Edits to a nanobody against an anti-sigma factor antagonist

The starting design is a nanobody that sits on a largely helical face of an anti-sigma factor antagonist from Pseudomonadota. All structures and binding outcomes here are predictions from modelling, not measurements.

Target: MNIDVDRRDEAIVATVQAPRLDAAQASAFRTALLDVVKDGPTARLVLDLQAVKMIDSSGLGVLVSVLKSMGGRGSIAIAGASAAVQGVFKLTRLDRVFPLHDSVAAALAA

Starting design: DVQLVESGGGLVQPGGSLRLSCAASESIGDIPIMAWYRQGPGEQRELVAVIVELVPPNYADSVKGRFTISRDNAKNMVYLLMSNLRPEDTAVYYCNRLNSGPWGQGTQVTVSS

This is the structural model for those sequences.
Amino acid sequence: MNIDVDRRDEAIVATVQAPRLDAAQASAFRTALLDVVKDGPTARLVLDLQAVKMIDSSGLGVLVSVLKSMGGRGSIAIAGASAAVQGVFKLTRLDRVFPLHDSVAAALAA
Amino acid sequence: DVQLVESGGGLVQPGGSLRLSCAASESIGDIPIMAWYRQGPGEQRELVAVIVELVPPNYADSVKGRFTISRDNAKNMVYLLMSNLRPEDTAVYYCNRLNSGPWGQGTQVTVSS
Repeated sequence: MNIDVDRRDEAIVATVQAPRLDAAQASAFRTALLDVVKDGPTARLVLDLQAVKMIDSSGLGVLVSVLKSMGGRGSIAIAGASAAVQGVFKLTRLDRVFPLHDSVAAALAA
Repeated sequence: DVQLVESGGGLVQPGGSLRLSCAASESIGDIPIMAWYRQGPGEQRELVAVIVELVPPNYADSVKGRFTISRDNAKNMVYLLMSNLRPEDTAVYYCNRLNSGPWGQGTQVTVSS
């Protein structure tokens, strides 16, 4: 899975370059995200989903699993998600755990 | 592929209760999101309840306070406890992984006097 990583002083910005985060992509998505956060146990991850057209329960499950692996010392914020993708976070109430922002800039300013 | 089989539907009077069951063919312990949907006559399928790891369950406004979703991972079961049933709750009820994967046959709930 192609994830472009930009490591900054106080955050890691990861851009997912896949159109779908579903069961077929879940294992690769998990492995890639775990690699992104392995070097920063207190990492603030900004996950840019602007290229993602669809996420299902498997994709959301990866986000839950990665957040749990960070041991309460890190965080994951979502940037640039489409209305359809934002709807899935809100429907599940996972927007209470993964804050949604319109852009990476907005997520970093928070 | 996880196969999901719904059961527990039936005919019930207004104000009555039913408990729907969803049996999974495989372990659901690593599946953080499960949901119940329903489809009334001539209507589109609508989300009724979703149970999600890390957060409280979420419900459609029409069923809040009357329906409770729960799961038993050891038995690979998802449940919908329906109380104070109304004629408007008449529908075929389905469980699913949040509109992901194949749909089962569902279980019919009919609420009439």

Numbering is sequential along each chain, not by an antibody scheme. In CDR1, Pro32 rests on target Gly61, and Ile33 on target Ser57, Leu60 and Thr92. CDR2 spans target Val64, Lys68, Thr92, Arg93, Leu94 and Val97, and hydrogen-bonds to Leu91 and Arg93. Framework Leu47 touches target Leu91, while the backbone of CDR3 Arg97 bonds to target Ser57.

Each mutant is made from the running best, initially the starting design. Edits carry forward only when a mutant takes its place.

1. Problem: Up, down or flat: how is P57W, in CDR2, predicted to affect binding? Solution: Sharply down. Pro57 hydrogen-bonds through its backbone to target Arg93, whereas the tryptophan mutant finds no reliable placement. Trading a rigid ring for a bulky side chain may distort the loop.

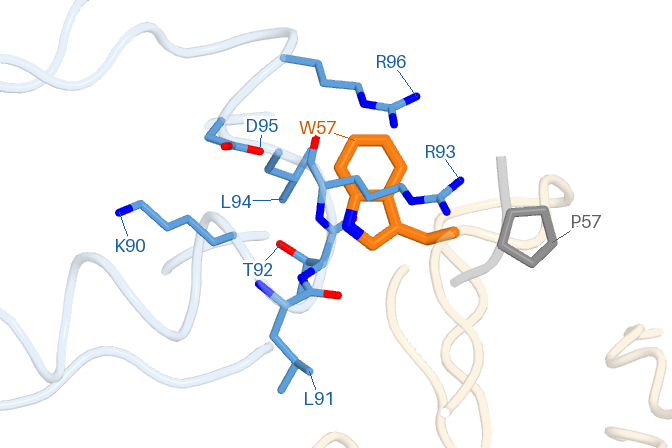
P57W laid onto the earlier pose near target Arg93, with the old side chain gray, the new one orange and target residues blue. Dashes in these pictures mark polar contacts in a single prediction; the text follows the consensus of the predictions, so the two can differ.

2. Problem: Is the CDR2 mutant V55Q a stronger or weaker predicted binder than the running best? Solution: Much weaker. Val55 lies against target Arg93, and with glutamine the complex becomes uncertain. A longer, polar side chain probably suits this contact poorly.

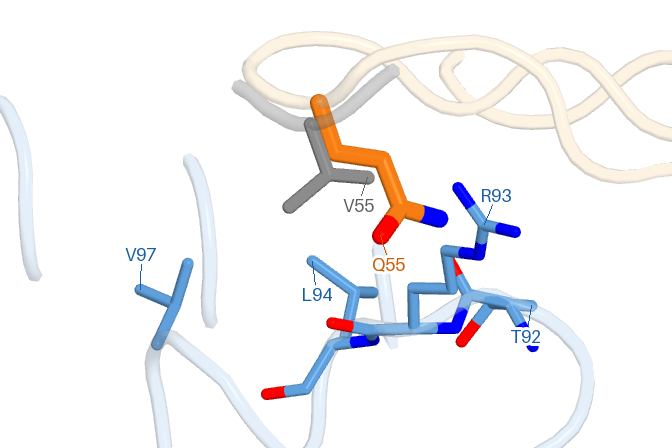
V55Q laid onto the earlier pose near target Arg93, Leu94 and Val97.

3. Problem: Should V52R in CDR2 with L98R in CDR3 be expected to keep, gain or lose binding? Solution: Likely to lose a great deal. Val52 contacts target Thr92 and Leu94, while Leu98 grazes target Ser57, Val88, Leu91 and Thr92. No dependable pose remains. Charges may be unwelcome on this largely nonpolar surface, though neither edit is isolated.

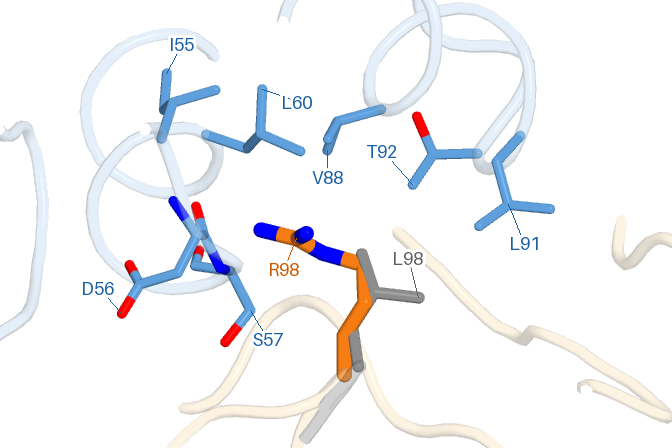
L98R laid onto the earlier pose near target Val88, Leu91 and Thr92.

4. Problem: Does V52L move predicted binding up, down or not at all? Solution: Far down. Valine fits against target Thr92 and Leu94, but the leucine mutant has no convincing pose. Both are hydrophobic, which suggests that room is limited.

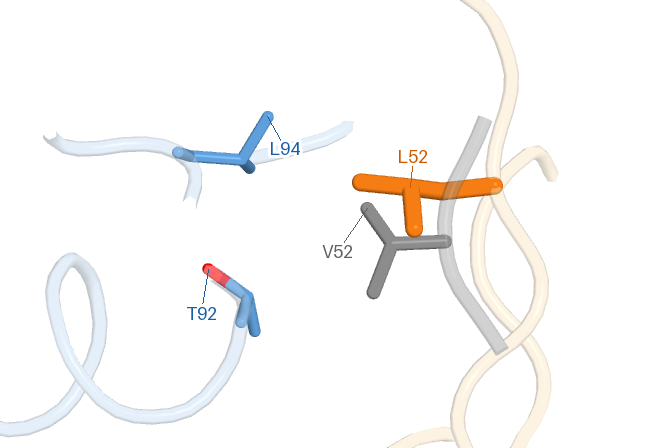
V52L beside target Thr92 and Leu94.

5. Problem: Is the CDR3 mutant S100K modelled as a stronger or weaker binder? Solution: Weaker. Ser100 only brushes target Asp56 and Ser57, whereas lysine hydrogen-bonds to target Ser58. The added bond does not explain the decline.

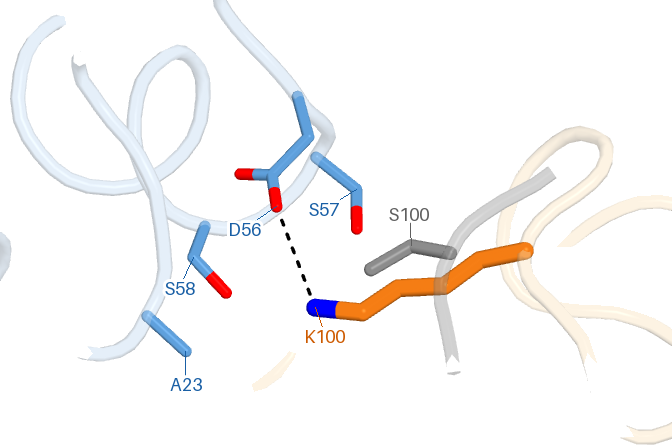
S100K near target Asp56, Ser57 and Ser58.

6. Problem: Would you expect N58D, in CDR2, to keep, gain or lose binding? Solution: Likely to lose heavily. Asn58 hydrogen-bonds to the backbone of target Leu91 and to Arg93, which it also leans on. The aspartate mutant cannot be placed reliably, perhaps because a carboxylate cannot donate a hydrogen bond to a backbone carbonyl.

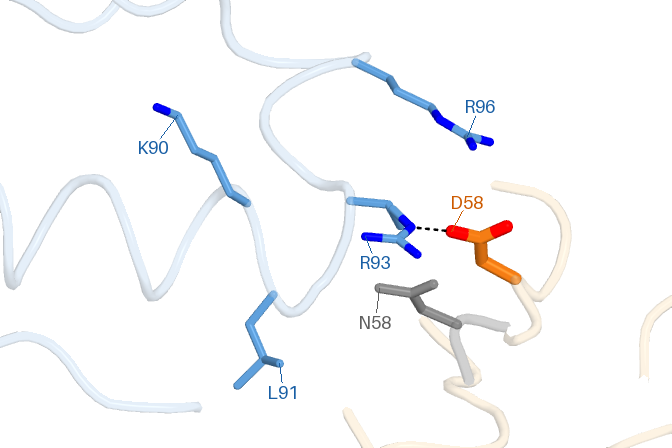
N58D near target Leu91 and Arg93.

7. Problem: Up, down or flat: what is predicted for G29S, in CDR1? Solution: Flat. Neither glycine nor serine touches the target consistently, although binder Leu54 loses its contact with target Lys68. The edit is not kept.

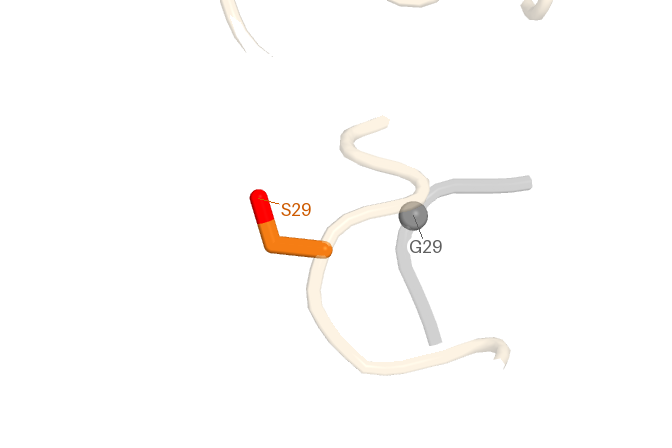
G29S, with no target residue close enough to draw.

8. Problem: Do P32H and P57E together make a stronger or weaker predicted binder? Solution: A weaker one. His32 adds target Val64 to proline's Gly61 contact, and Glu57 retains the backbone bond to target Arg93. Binder Val55 gains target Leu94, while Leu54 leaves target Lys68. Removing two prolines may loosen the loops, but the effects cannot be separated.

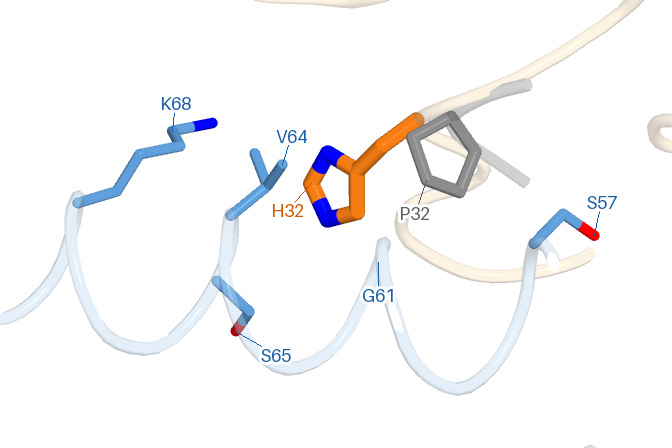
P32H near target Gly61 and Val64.

9. Problem: Is L98F expected to keep, gain or lose binding? Solution: Likely to gain. Where leucine only skims the surface, phenylalanine settles against target Val88, Leu91 and Thr92, plausibly covering this nonpolar patch more fully. The mutant becomes the running best.

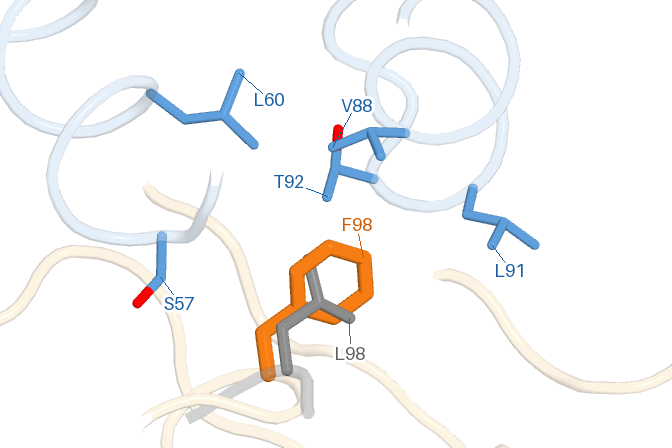
L98F beside target Val88, Leu91 and Thr92.

10. Problem: Does P57I send predicted binding up, down or nowhere? Solution: Steeply down. Isoleucine preserves the backbone bond to target Arg93, so the contacts offer no explanation. As with the other replacements here, proline's restraint on the loop may be missed.

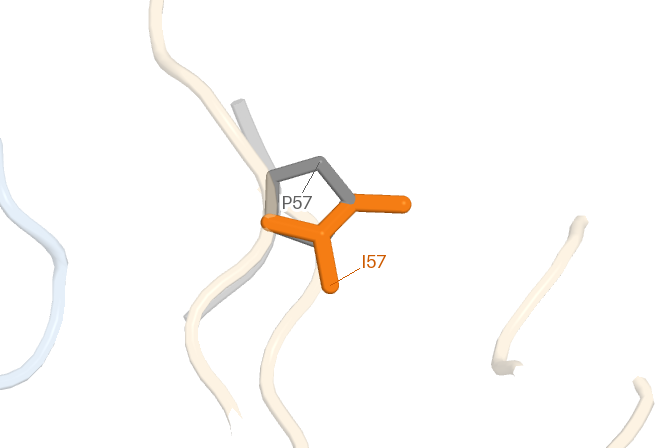
P57I, with no target residue near enough to show.

11. Problem: Which better describes N58Q, a stronger predicted binder or a weaker one? Solution: A far weaker one. Glutamine still bonds to and leans on target Arg93 but misses the Leu91 backbone. Binder Pro57 also loses its Arg93 bond, although binder Lys64 no longer sits near that like charge. The extra methylene probably misplaces the amide.

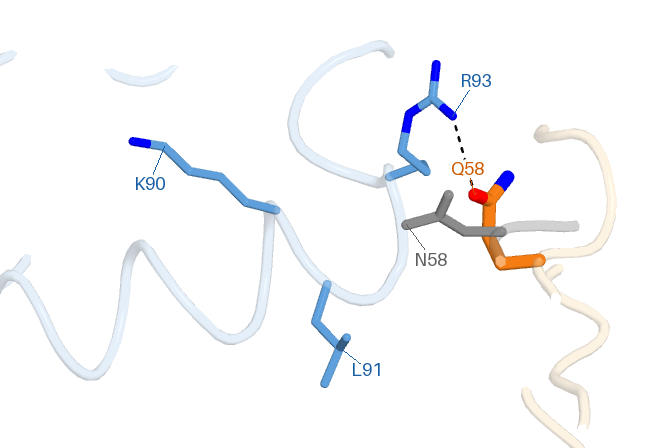
N58Q near target Leu91 and Arg93.

12. Problem: Is N58F likely to keep, gain or lose binding? Solution: A large loss is predicted. The mutant has no trustworthy pose, consistent with a phenyl ring being unable to replace asparagine's hydrogen bonds to target Leu91 and Arg93.

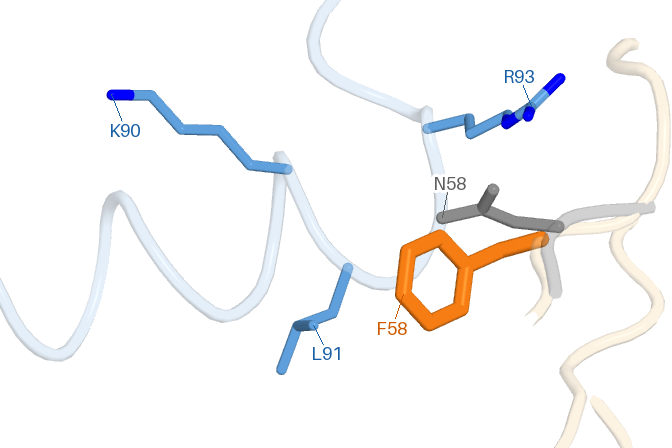
N58F near target Lys90, Leu91 and Arg93.

13. Problem: Up, down or flat: how does N58H affect modelled binding? Solution: Down. Histidine keeps the bond to the target's Leu91 backbone and contacts Leu91, Thr92 and Arg93, but both it and binder Pro57 lose their bonds to Arg93. Extra packing apparently cannot compensate.

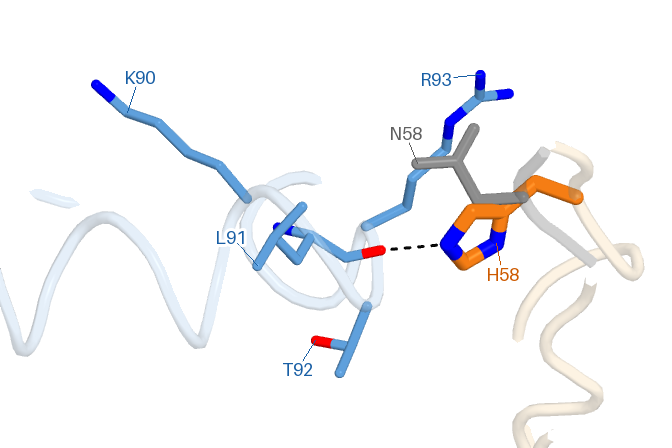
N58H beside target Leu91, Thr92 and Arg93.

14. Problem: Is V52A predicted to bind more strongly or more weakly than the running best? Solution: More strongly. Alanine keeps target Leu94 and gives up Thr92, which binder Val50 now touches. Binder Val55 reaches target Val97, and Asn99 bonds to the target's Ile55 backbone. Binder Glu53 stops packing against target Lys68, and Arg97 loses its bond to target Ser57. A smaller side chain may let CDR2 settle better. This becomes the running best, carrying L98F and V52A.

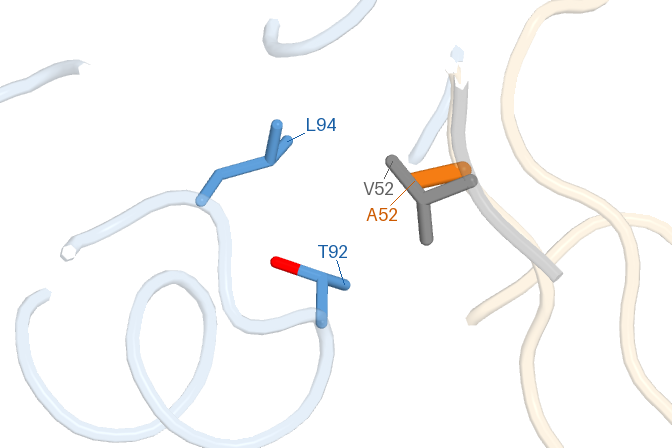
V52A beside target Thr92 and Leu94.

15. Problem: Should F98Y be expected to keep, gain or lose binding? Solution: Likely to lose. Tyrosine still covers target Val88, Leu91 and Thr92, but lacks the Leu60 contact and backbone bond to Ser57 that Phe98 has in the running best. Binder Arg97 gains a bond to target Ser58. The hydroxyl may fit poorly among nonpolar neighbours.

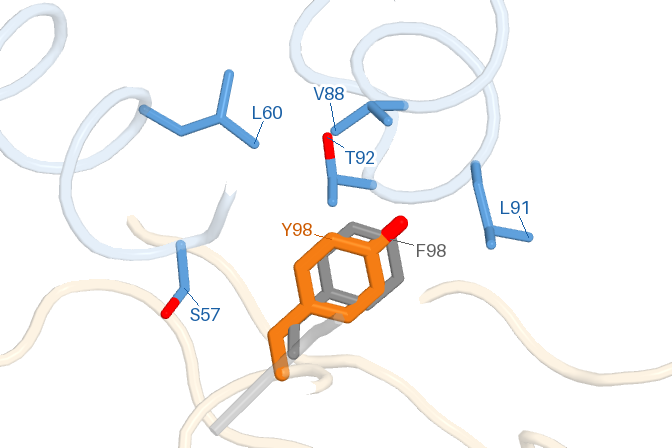
F98Y near target Leu60, Val88, Leu91 and Thr92.

16. Problem: Is predicted binding up, down or flat with E53D, in CDR2? Solution: Flat. The shorter acid keeps the salt bridge to target Lys68 and packs there instead of on Val64. Either length seems to serve, and the edit is not kept.

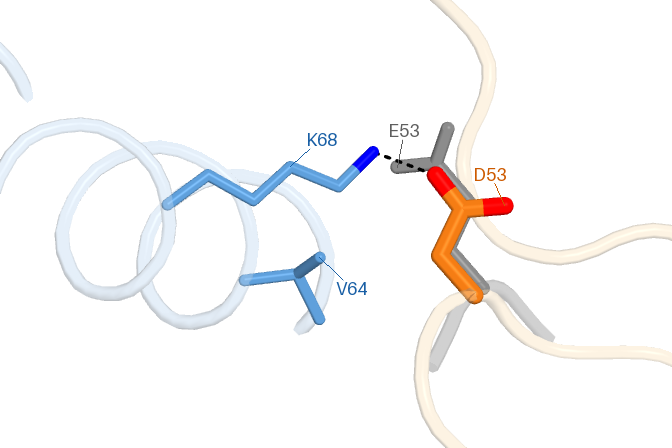
E53D near target Val64 and Lys68.

17. Problem: Do N58W and R97H together give a stronger or weaker predicted binder? Solution: A much weaker one. Trp58 touches target Leu91 but makes neither of asparagine's hydrogen bonds, while His97, like arginine, just grazes target Ser57. Binder Ala52 and Val55 lose target Leu94 and Val97, respectively. The other Asn58 mutants make N58W a suspect, but R97H is never tested alone.

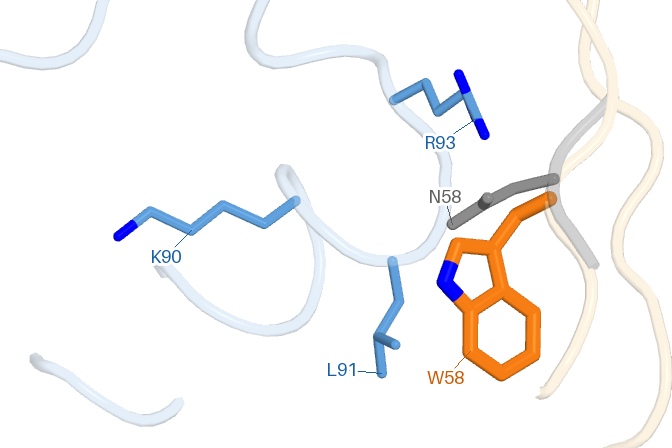
N58W near target Leu91 and Arg93.

18. Problem: Are G29S and E53D together expected to keep, gain or lose binding? Solution: Likely to gain. Ser29 makes no lasting contact, and Asp53 keeps the salt bridge to target Lys68 while dropping Val64. Binder Arg97 regains its backbone bond to target Ser57, and Asn99 loses its bond to target Ile55. Each edit was flat alone, and the contacts do not clearly explain the joint gain. Both join the running best.

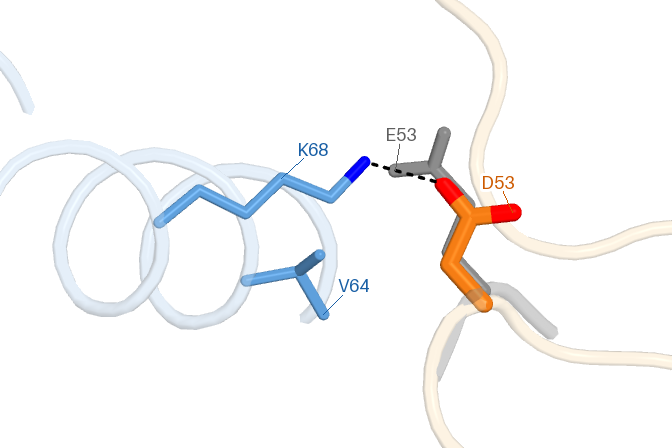
E53D with target Val64 and Lys68.

19. Problem: Up, down or flat: what is predicted for I33W with A52T? Solution: Far down. Ile33 nestles against target Ser57, Leu60 and Thr92, and Ala52 against Leu94, but the mutant adopts no reliable pose. Both edits add bulk, so crowding is plausible, though either could be responsible.

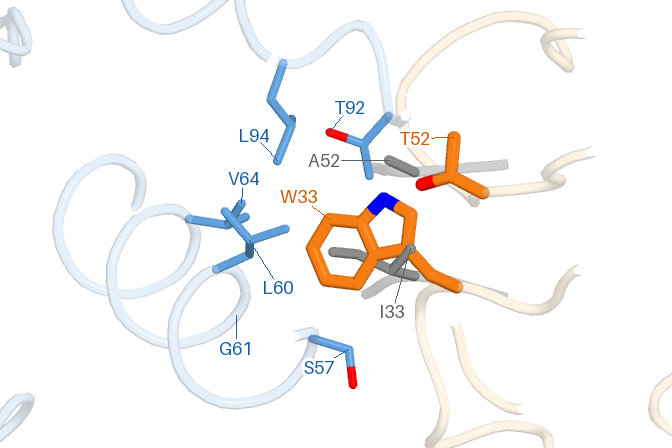
I33W and A52T near target Ser57, Leu60, Thr92 and Leu94.

The overall best is mutant 18, carrying G29S, V52A, E53D and L98F. It is predicted to bind far better than the starting design, with a confidently modelled interface.

Final design: DVQLVESGGGLVQPGGSLRLSCAASESISDIPIMAWYRQGPGEQRELVAVIADLVPPNYADSVKGRFTISRDNAKNMVYLLMSNLRPEDTAVYYCNRFNSGPWGQGTQVTVSS

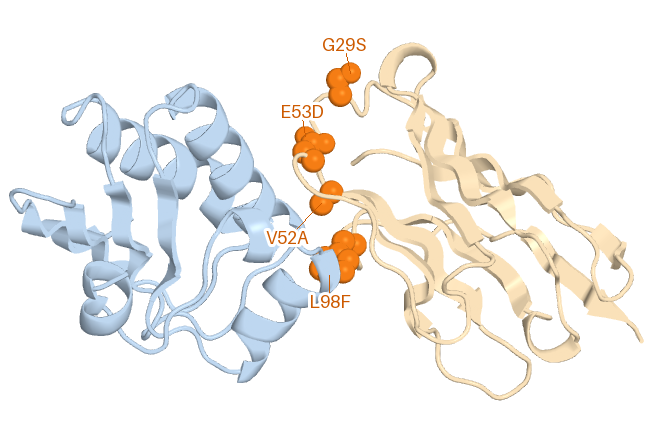
The final complex, with the target pale blue, the binder pale orange and side chains that differ from the start as orange spheres.

The predictions favor close nonpolar packing anchored by a few well-placed polar contacts. Target Val88, Leu91 and Thr92 suit phenylalanine at binder position 98, ahead of leucine or tyrosine. Beside target Leu94, position 52 does best small, as alanine. Binder Pro32, Ile33, Val50, Leu54 and Val55 supply further packing, reaching target Leu60, Gly61, Val64, Thr92 and Val97.

At target Leu91 and Arg93, the predictions favor keeping binder Pro57 and Asn58, since every mutant replacing either fares worse. Asparagine appears to have the right length and chemistry to bond to both target residues. Target Lys68 pairs with an acid at binder position 53, with aspartate pulling ahead only alongside Ser29.

The modelled results argue against extra bulk at binder position 52, glutamine at 55 and lysine at 100. They also caution against trusting a new contact on its own, because several mutants add one and still lose predicted binding.